Mutations in a minibinder against a TonB C-terminal domain-containing protein

The target was a TonB C-terminal domain-containing protein from a Rhodanobacter species.

Target sequence: MLLALIPLSASAAQCTKAFMRGGEVTKFDPLAHKALDARYRITDVDPGKRPFVSPKPIAGEMPSAPNSSDGQPIHGYVLLAYVVTTSGYAESPTIVEASNARLSTLALAATETWRFQPGKVDGAEVCIVAMQEFEF

Starting binder: MLRLRPGDRLRVELALEAGRRDVEVEVERASPGSASARARVDGEERYFYLYLLPDRIVVYPVDRTRAER

Computed backbone of the complex, before any changes:
Amino acid sequence: MLLALIPLSASAAQCTKAFMRGGEVTKFDPLAHKALDARYRITDVDPGKRPFVSPKPIAGEMPSAPNSSDGQPIHGYVLLAYVVTTSGYAESPTIVEASNARLSTLALAATETWRFQPGKVDGAEVCIVAMQEFEF
Amino acid sequence: MLRLRPGDRLRVELALEAGRRDVEVEVERASPGSASARARVDGEERYFYLYLLPDRIVVYPVDRTRAER
Repeated sequence: MLLALIPLSASAAQCTKAFMRGGEVTKFDPLAHKALDARYRITDVDPGKRPFVSPKPIAGEMPSAPNSSDGQPIHGYVLLAYVVTTSGYAESPTIVEASNARLSTLALAATETWRFQPGKVDGAEVCIVAMQEFEF
Repeated sequence: MLRLRPGDRLRVELALEAGRRDVEVEVERASPGSASARARVDGEERYFYLYLLPDRIVVYPVDRTRAER
């Protein structure tokens, strides 16, 4: 398989609009949303005003804490954001902050294995922005 | 600009299902312009990412999970 079929990595975006459960602490800053993912138009949802159902994980692997060469666990954290699509996949995972690049690589790889029951707004399945932190 | 430090406490307004509510959060980690924080809300530990603007703080809910050993 050379040029005929590009692997279905990030070449085809499923979502162009995404919803985020916001605390509605402040208005969203468009620049902050651009930093998360320029592809999406993000809309805040106040769960007290519009029915909001979070996506539910149904399958996938968690990242495993790696060991150093001497067998000691490597500790740290990874904070990432992604969009749960209406097909139940994590799309466009982005590292927001991480203590160690090796941990970031493991967390990103784990997102490729995840499957979800999609989230809903006003009773309809929609793409949802999620923020996830792993502690290693 | 404004710089938070681990251990700082601040009040933020959360839009919860039962309504809006001021909650005191504790900063766990801080960077220029942002922070990670936690709070106990109705007996449940919750986590947040704070993005600092000149006139307000944007609060994002964060799910936290331990990696497997």

All structures and changes in binding described here were computed predictions, not laboratory measurements.

1. Once S34T/P61Q/A67L was introduced, the predicted interaction strengthened. In a binder loop, L67 kept alanine's contacts with target P63, E135 and F136 and also reached M62 and A65, a largely nonpolar patch suited to leucine. Binder Q61 packed against target R21, while binder T34 made no lasting contact. Binder E17 gained a salt bridge to target R21, and binder E68 lost its contacts. No single mutation could be credited, and the candidate became the parent.

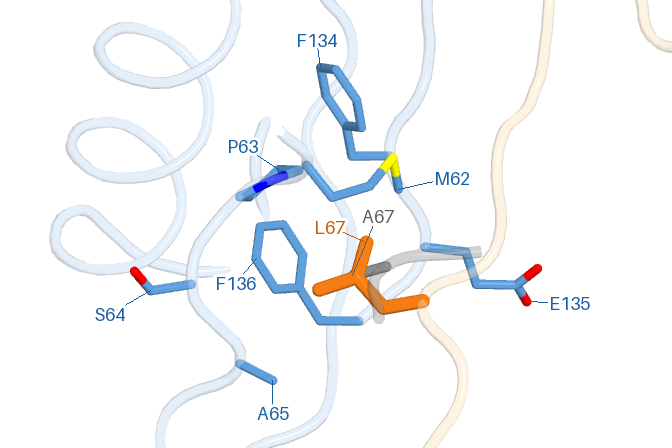
A67L beside target M62, P63, A65 and F136, with the old side chain gray, the new one orange and target residues blue. Throughout, dashed lines are the polar contacts of just the one model drawn; the description keeps to bonds found in a majority of the models.

2. For R29L, the predicted outcome was a large loss of affinity. In the binder's second strand, R29 had rested on target Y77 and formed salt bridges with E97 and E133. The candidate could not be placed reliably on the target, suggesting that this acidic site needed a long, positive side chain.

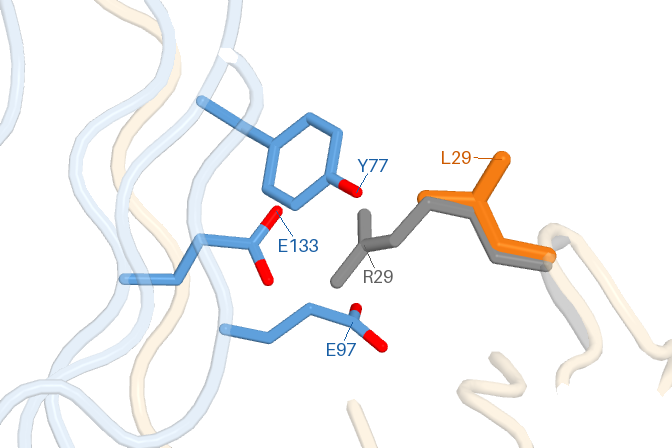
R29L laid onto the parent's pose, with target Y77, E97 and E133.

3. Given R46E/R64K/L67Q, the model expected greatly diminished binding. Binder E46 removed a positive charge near target R21 but found no steady partner, and binder K64 still paired with target E133, adding E135. Binder Q67 hydrogen-bonded to the backbone of target A65 but gave up packing on M62 and P63. A polar residue in that nonpolar patch was a plausible cause, though not an isolated one.

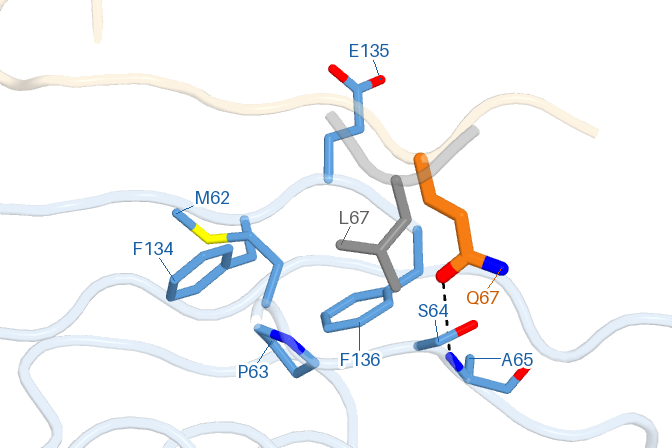
L67Q with target M62, P63, S64, A65 and F136.

4. With R64W/T65K/R69Y in place, the binder was predicted to fall far short of the parent, and its pose shifted. In the binder's last strand, W64 traded a salt bridge with target E133 for packing around P55, P57 and Y82. Binder K65 paired with target E135 but lost threonine's backbone hydrogen bonds to E133 and E135. Binder Y69 left target A65 and P73 for P57–G60. The new contacts apparently could not make up for the disturbed strand pairing.

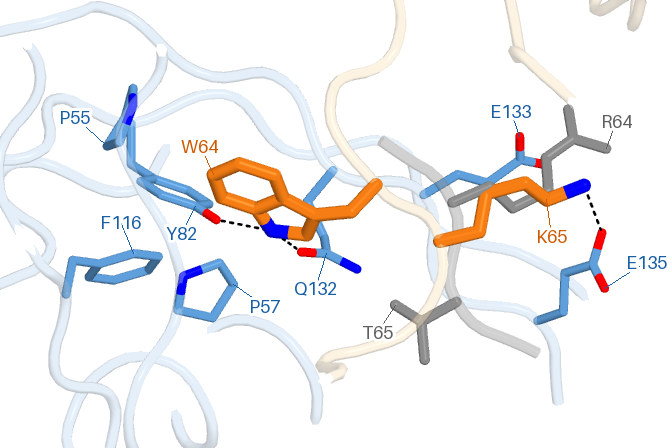
R64W/T65K with target P55, P57, Y82, F116, E133 and E135.

5. The R20E/R29K/R56Y candidate was expected to hold the target much more weakly. Binder E20 replaced a salt bridge to target D46 with a like-charge encounter, and binder Y56 lost arginine's hydrogen bond to target T26. Binder K29 stayed on target Y77 and E133 but exchanged E97 for E135. Lysine thus preserved a pose where leucine had not, although its own cost could not be separated.

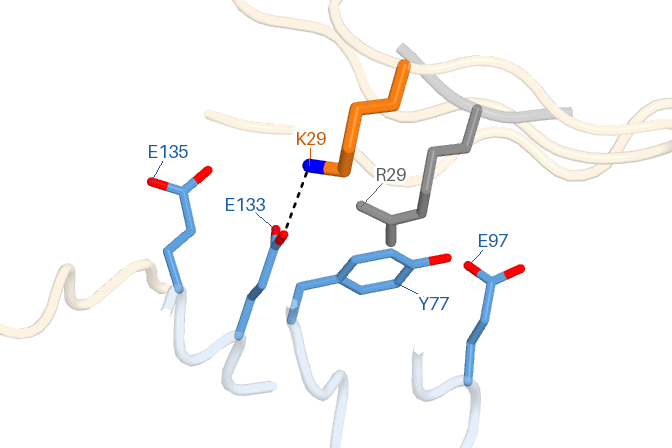
R29K with target Y77, E97, E133 and E135.

6. Once V62W was introduced, the predicted interaction weakened sharply, and no reliable binding mode emerged. Binder V62, in the loop before the last strand, had packed against target L79 and M131. Tryptophan is also hydrophobic, so its bulk was the likely problem.

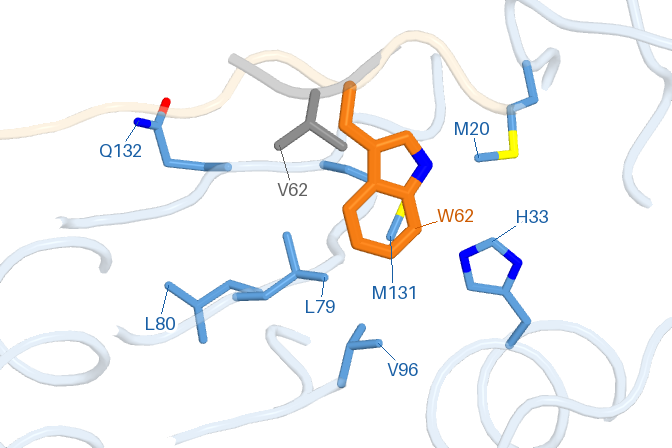
V62W laid onto the parent's pose, with target L79, V96, M131 and Q132.

7. For D63F/T65Y/L67S, the prediction was a large loss of affinity. Binder F63 kept the backbone hydrogen bonds to target M131 and E133. Binder Y65, however, lay against target P57, W114 and Q132, without threonine's backbone bonds to E133 and E135, and binder S67 only grazed target M62. The binder's tail seemed to have lost both its strand pairing and its hydrophobic anchor.

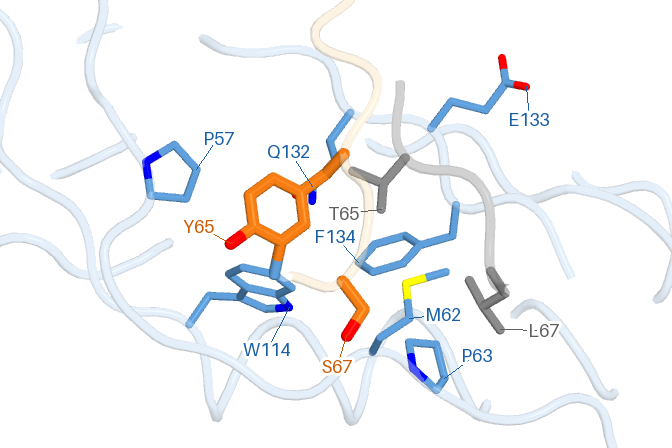
T65Y/L67S with target P57, M62, W114, Q132 and E133.

8. Given R29S/Y60S/D63F, the model expected severely diminished binding and found no dependable pose. Serine could supply neither the salt bridges of binder R29 nor the packing of binder Y60 on target M20, V25 and M131. Losing R29 might alone have sufficed, as in candidate 2, whereas binder F63 had been compatible with a pose in candidate 7.

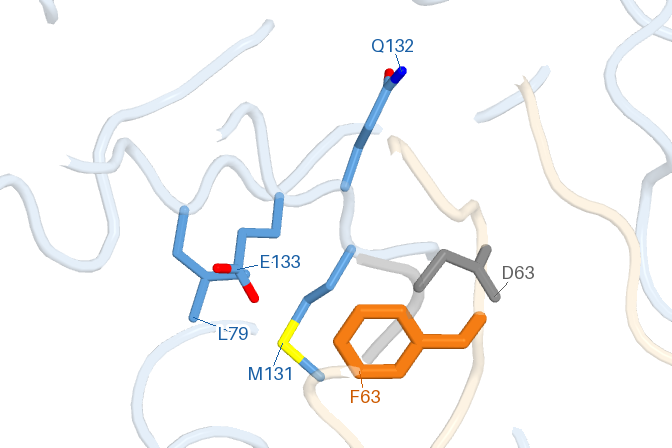
D63F with target L79, M131, Q132 and E133.

9. With A15K/Y51F/V62Q in place, the binder was predicted to underperform the parent by a wide margin, in a shifted pose. Binder K15 lay against target E24. In the fourth strand, binder Y51 had packed on target F28, P30 and H33 and hydrogen-bonded to H33; F51, lacking the hydroxyl, sat on target M131 instead. Polar binder Q62 stayed with target M131 but left L79. The binder's links to target D46 and G48 also broke, and any of the mutations could have driven the shift.

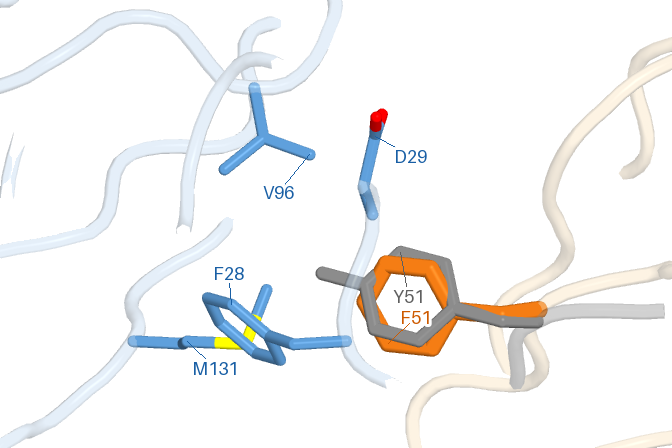
Y51F, with the parent laid onto the new pose, beside target F28, D29, V96 and M131.

10. The E17L/R20L/L53A candidate was expected to hold the target far less tightly. The leucines abolished the salt bridges from binder E17 to target R21 and from binder R20 to target D46, with little packing in return. Binder L53 had only brushed target T26 and K27, so the lost charge pairs were the likelier cause.

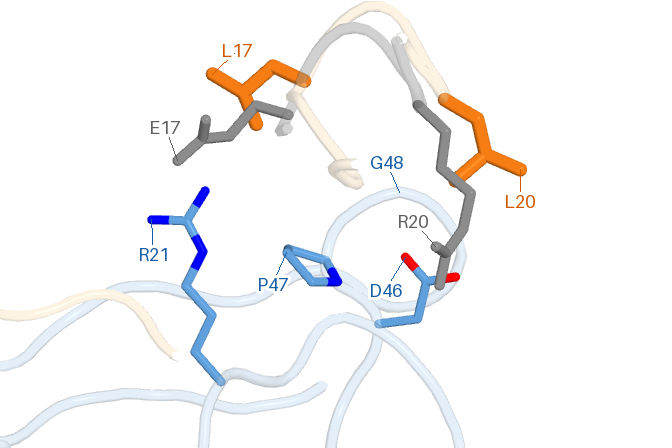
E17L/R20L with target R21, D46, P47 and G48.

11. Once Y51F/R64K/R69L was introduced, the predicted interaction became much weaker. Binder F51 again left target F28, P30 and H33, this time for A32, while binder K64 paired with target E133 and E135. The binder's terminal R69 had hydrogen-bonded to the backbone of target P66 and I74, which leucine's side chain cannot do; L69 touched only target A65. The lost hydrogen bonds at binder positions 51 and 69 offered a plausible explanation.

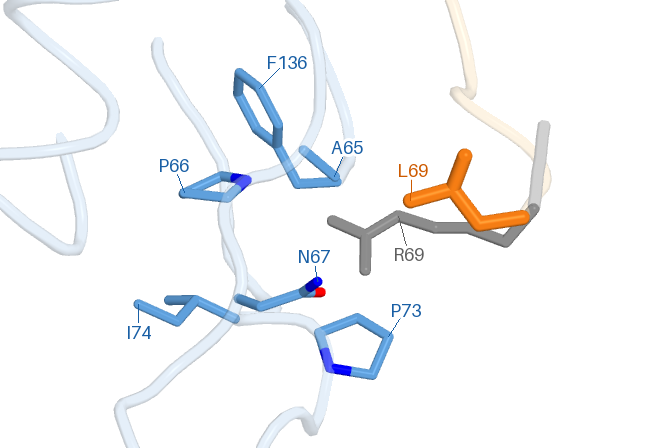
R69L with target A65, P66, P73 and I74.

12. For Q61R, the predicted outcome was a loss of affinity. In the binder's fifth strand, neutral Q61 had packed against target R21, and arginine put a like charge there. Repulsion probably outweighed a new salt bridge between binder R56 and target D29.

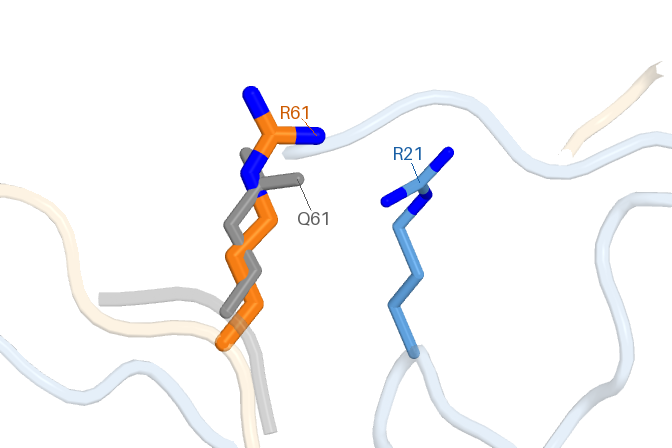
Q61R beside target R21.

13. Given Y51H/R66N/R69M, the model expected markedly diminished binding. Binder H51 only skimmed target D29 and L31, binder N66 lost arginine's salt bridge to target E135, and binder M69 kept just a glancing contact with target M62. Although unmutated, binder T65 lost its backbone bonds to target E133 and E135, suggesting that the nearby arginines had helped hold the strand in place.

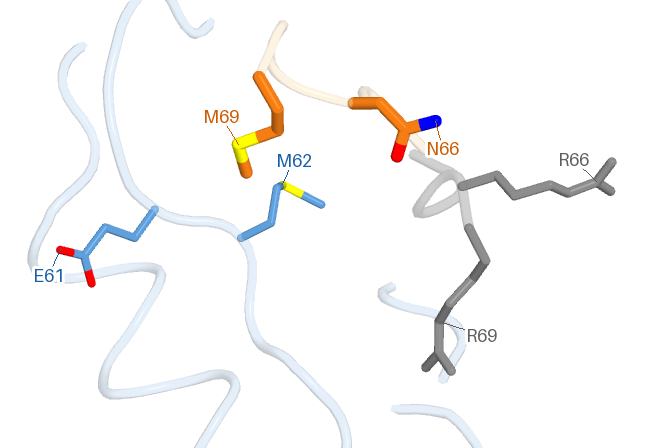
R66N/R69M, with the parent laid onto the new pose, near target E61 and M62.

14. With A15I in place, the binder was predicted to underperform the parent. In the binder's first strand, isoleucine turned alanine's marginal contacts into packing on target G23, D46 and P47. However, neighboring binder L16 lost its backbone hydrogen bond to target G48, as it had in the candidate carrying A15K. A larger side chain may have pushed these backbones apart.

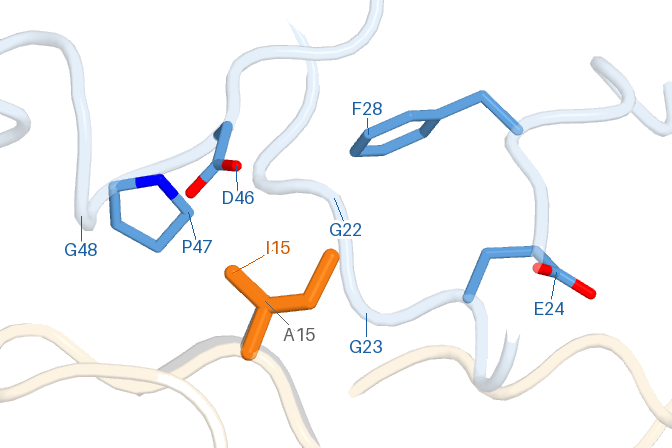
A15I with target G23, D46, P47 and G48.

15. The R29A/S36A/T65D candidate was expected to hold the target much more weakly, and its placement was unreliable. Binder S36 had scarcely reached target E97, but binder A29 removed the salt bridges to target E97 and E133. Binder D65 replaced a threonine that had packed on target M62 and F134, bringing negative charge to an already acidic target strand. Either of the latter two mutations might have been responsible.

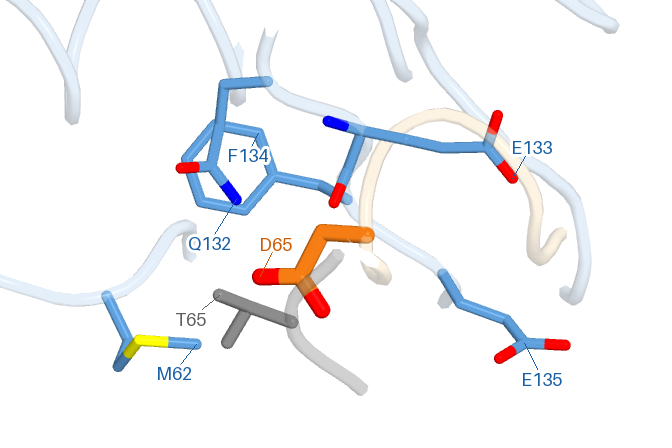
T65D laid onto the parent's pose, with target M62 and Q132–E135.

16. Once Y60I was introduced, the predicted interaction strengthened. In the binder's fifth strand, I60 kept tyrosine's packing on target M20 and M131 but no longer reached V25, and binder D63 lost a hydrogen bond to target Q132. A compact hydrophobic residue may have fitted the methionines better, but the contacts alone did not explain the gain. The mutation was retained.

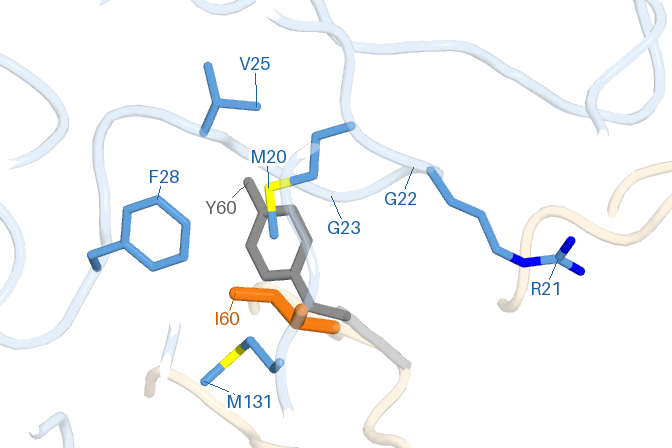
Y60I with target M20, V25, F28 and M131.

The best design was candidate 16, carrying S34T/Y60I/P61Q/A67L. It had a confidently modelled interface and was predicted to bind far better than the starting binder.

Final binder: MLRLRPGDRLRVELALEAGRRDVEVEVERASPGTASARARVDGEERYFYLYLLPDRIVVIQVDRTRLER

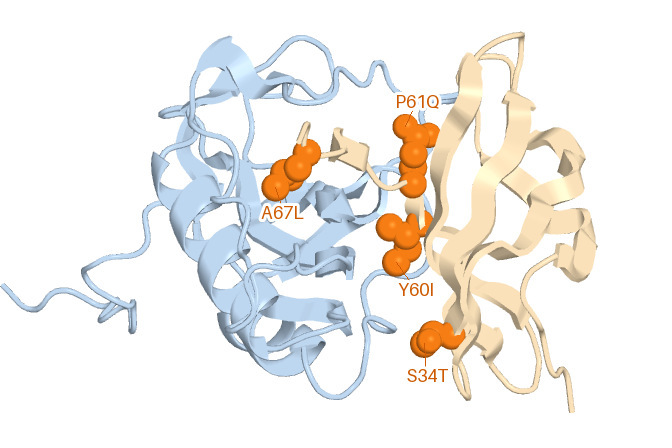
The final complex, with the target pale blue, the binder pale orange and side chains that differ from the start as orange spheres.

Overall, the predictions favored a binder whose residues 63–67 paired, backbone to backbone, with the target's M131–E135 strand, with threonine at binder position 65. Positive side chains suited the target's acidic surface: binder R29 against target E97 and E133, and binder R64 and R66 along target E133 and E135. Moderately sized hydrophobic residues suited the nonpolar patches: binder I60 on target M20 and M131, binder V62 beside Y49 on target L79 and M131, and binder L67 on target M62, P63 and F136. At the edges, the preferred designs kept binder E17 and R20 opposite target R21 and D46, along with binder Y51 and R69, although these were mutated only in combinations.

Single mutations argued against removing the charge at binder position 29, placing bulk at 62 or 15, and adding positive charge at 61. Combined mutations suggested, less firmly, avoiding polar residues at binder positions 62 and 67, and large or charged ones at 65. Additional contacts brought no predicted benefit when existing backbone hydrogen bonds along the paired strand were given up for them.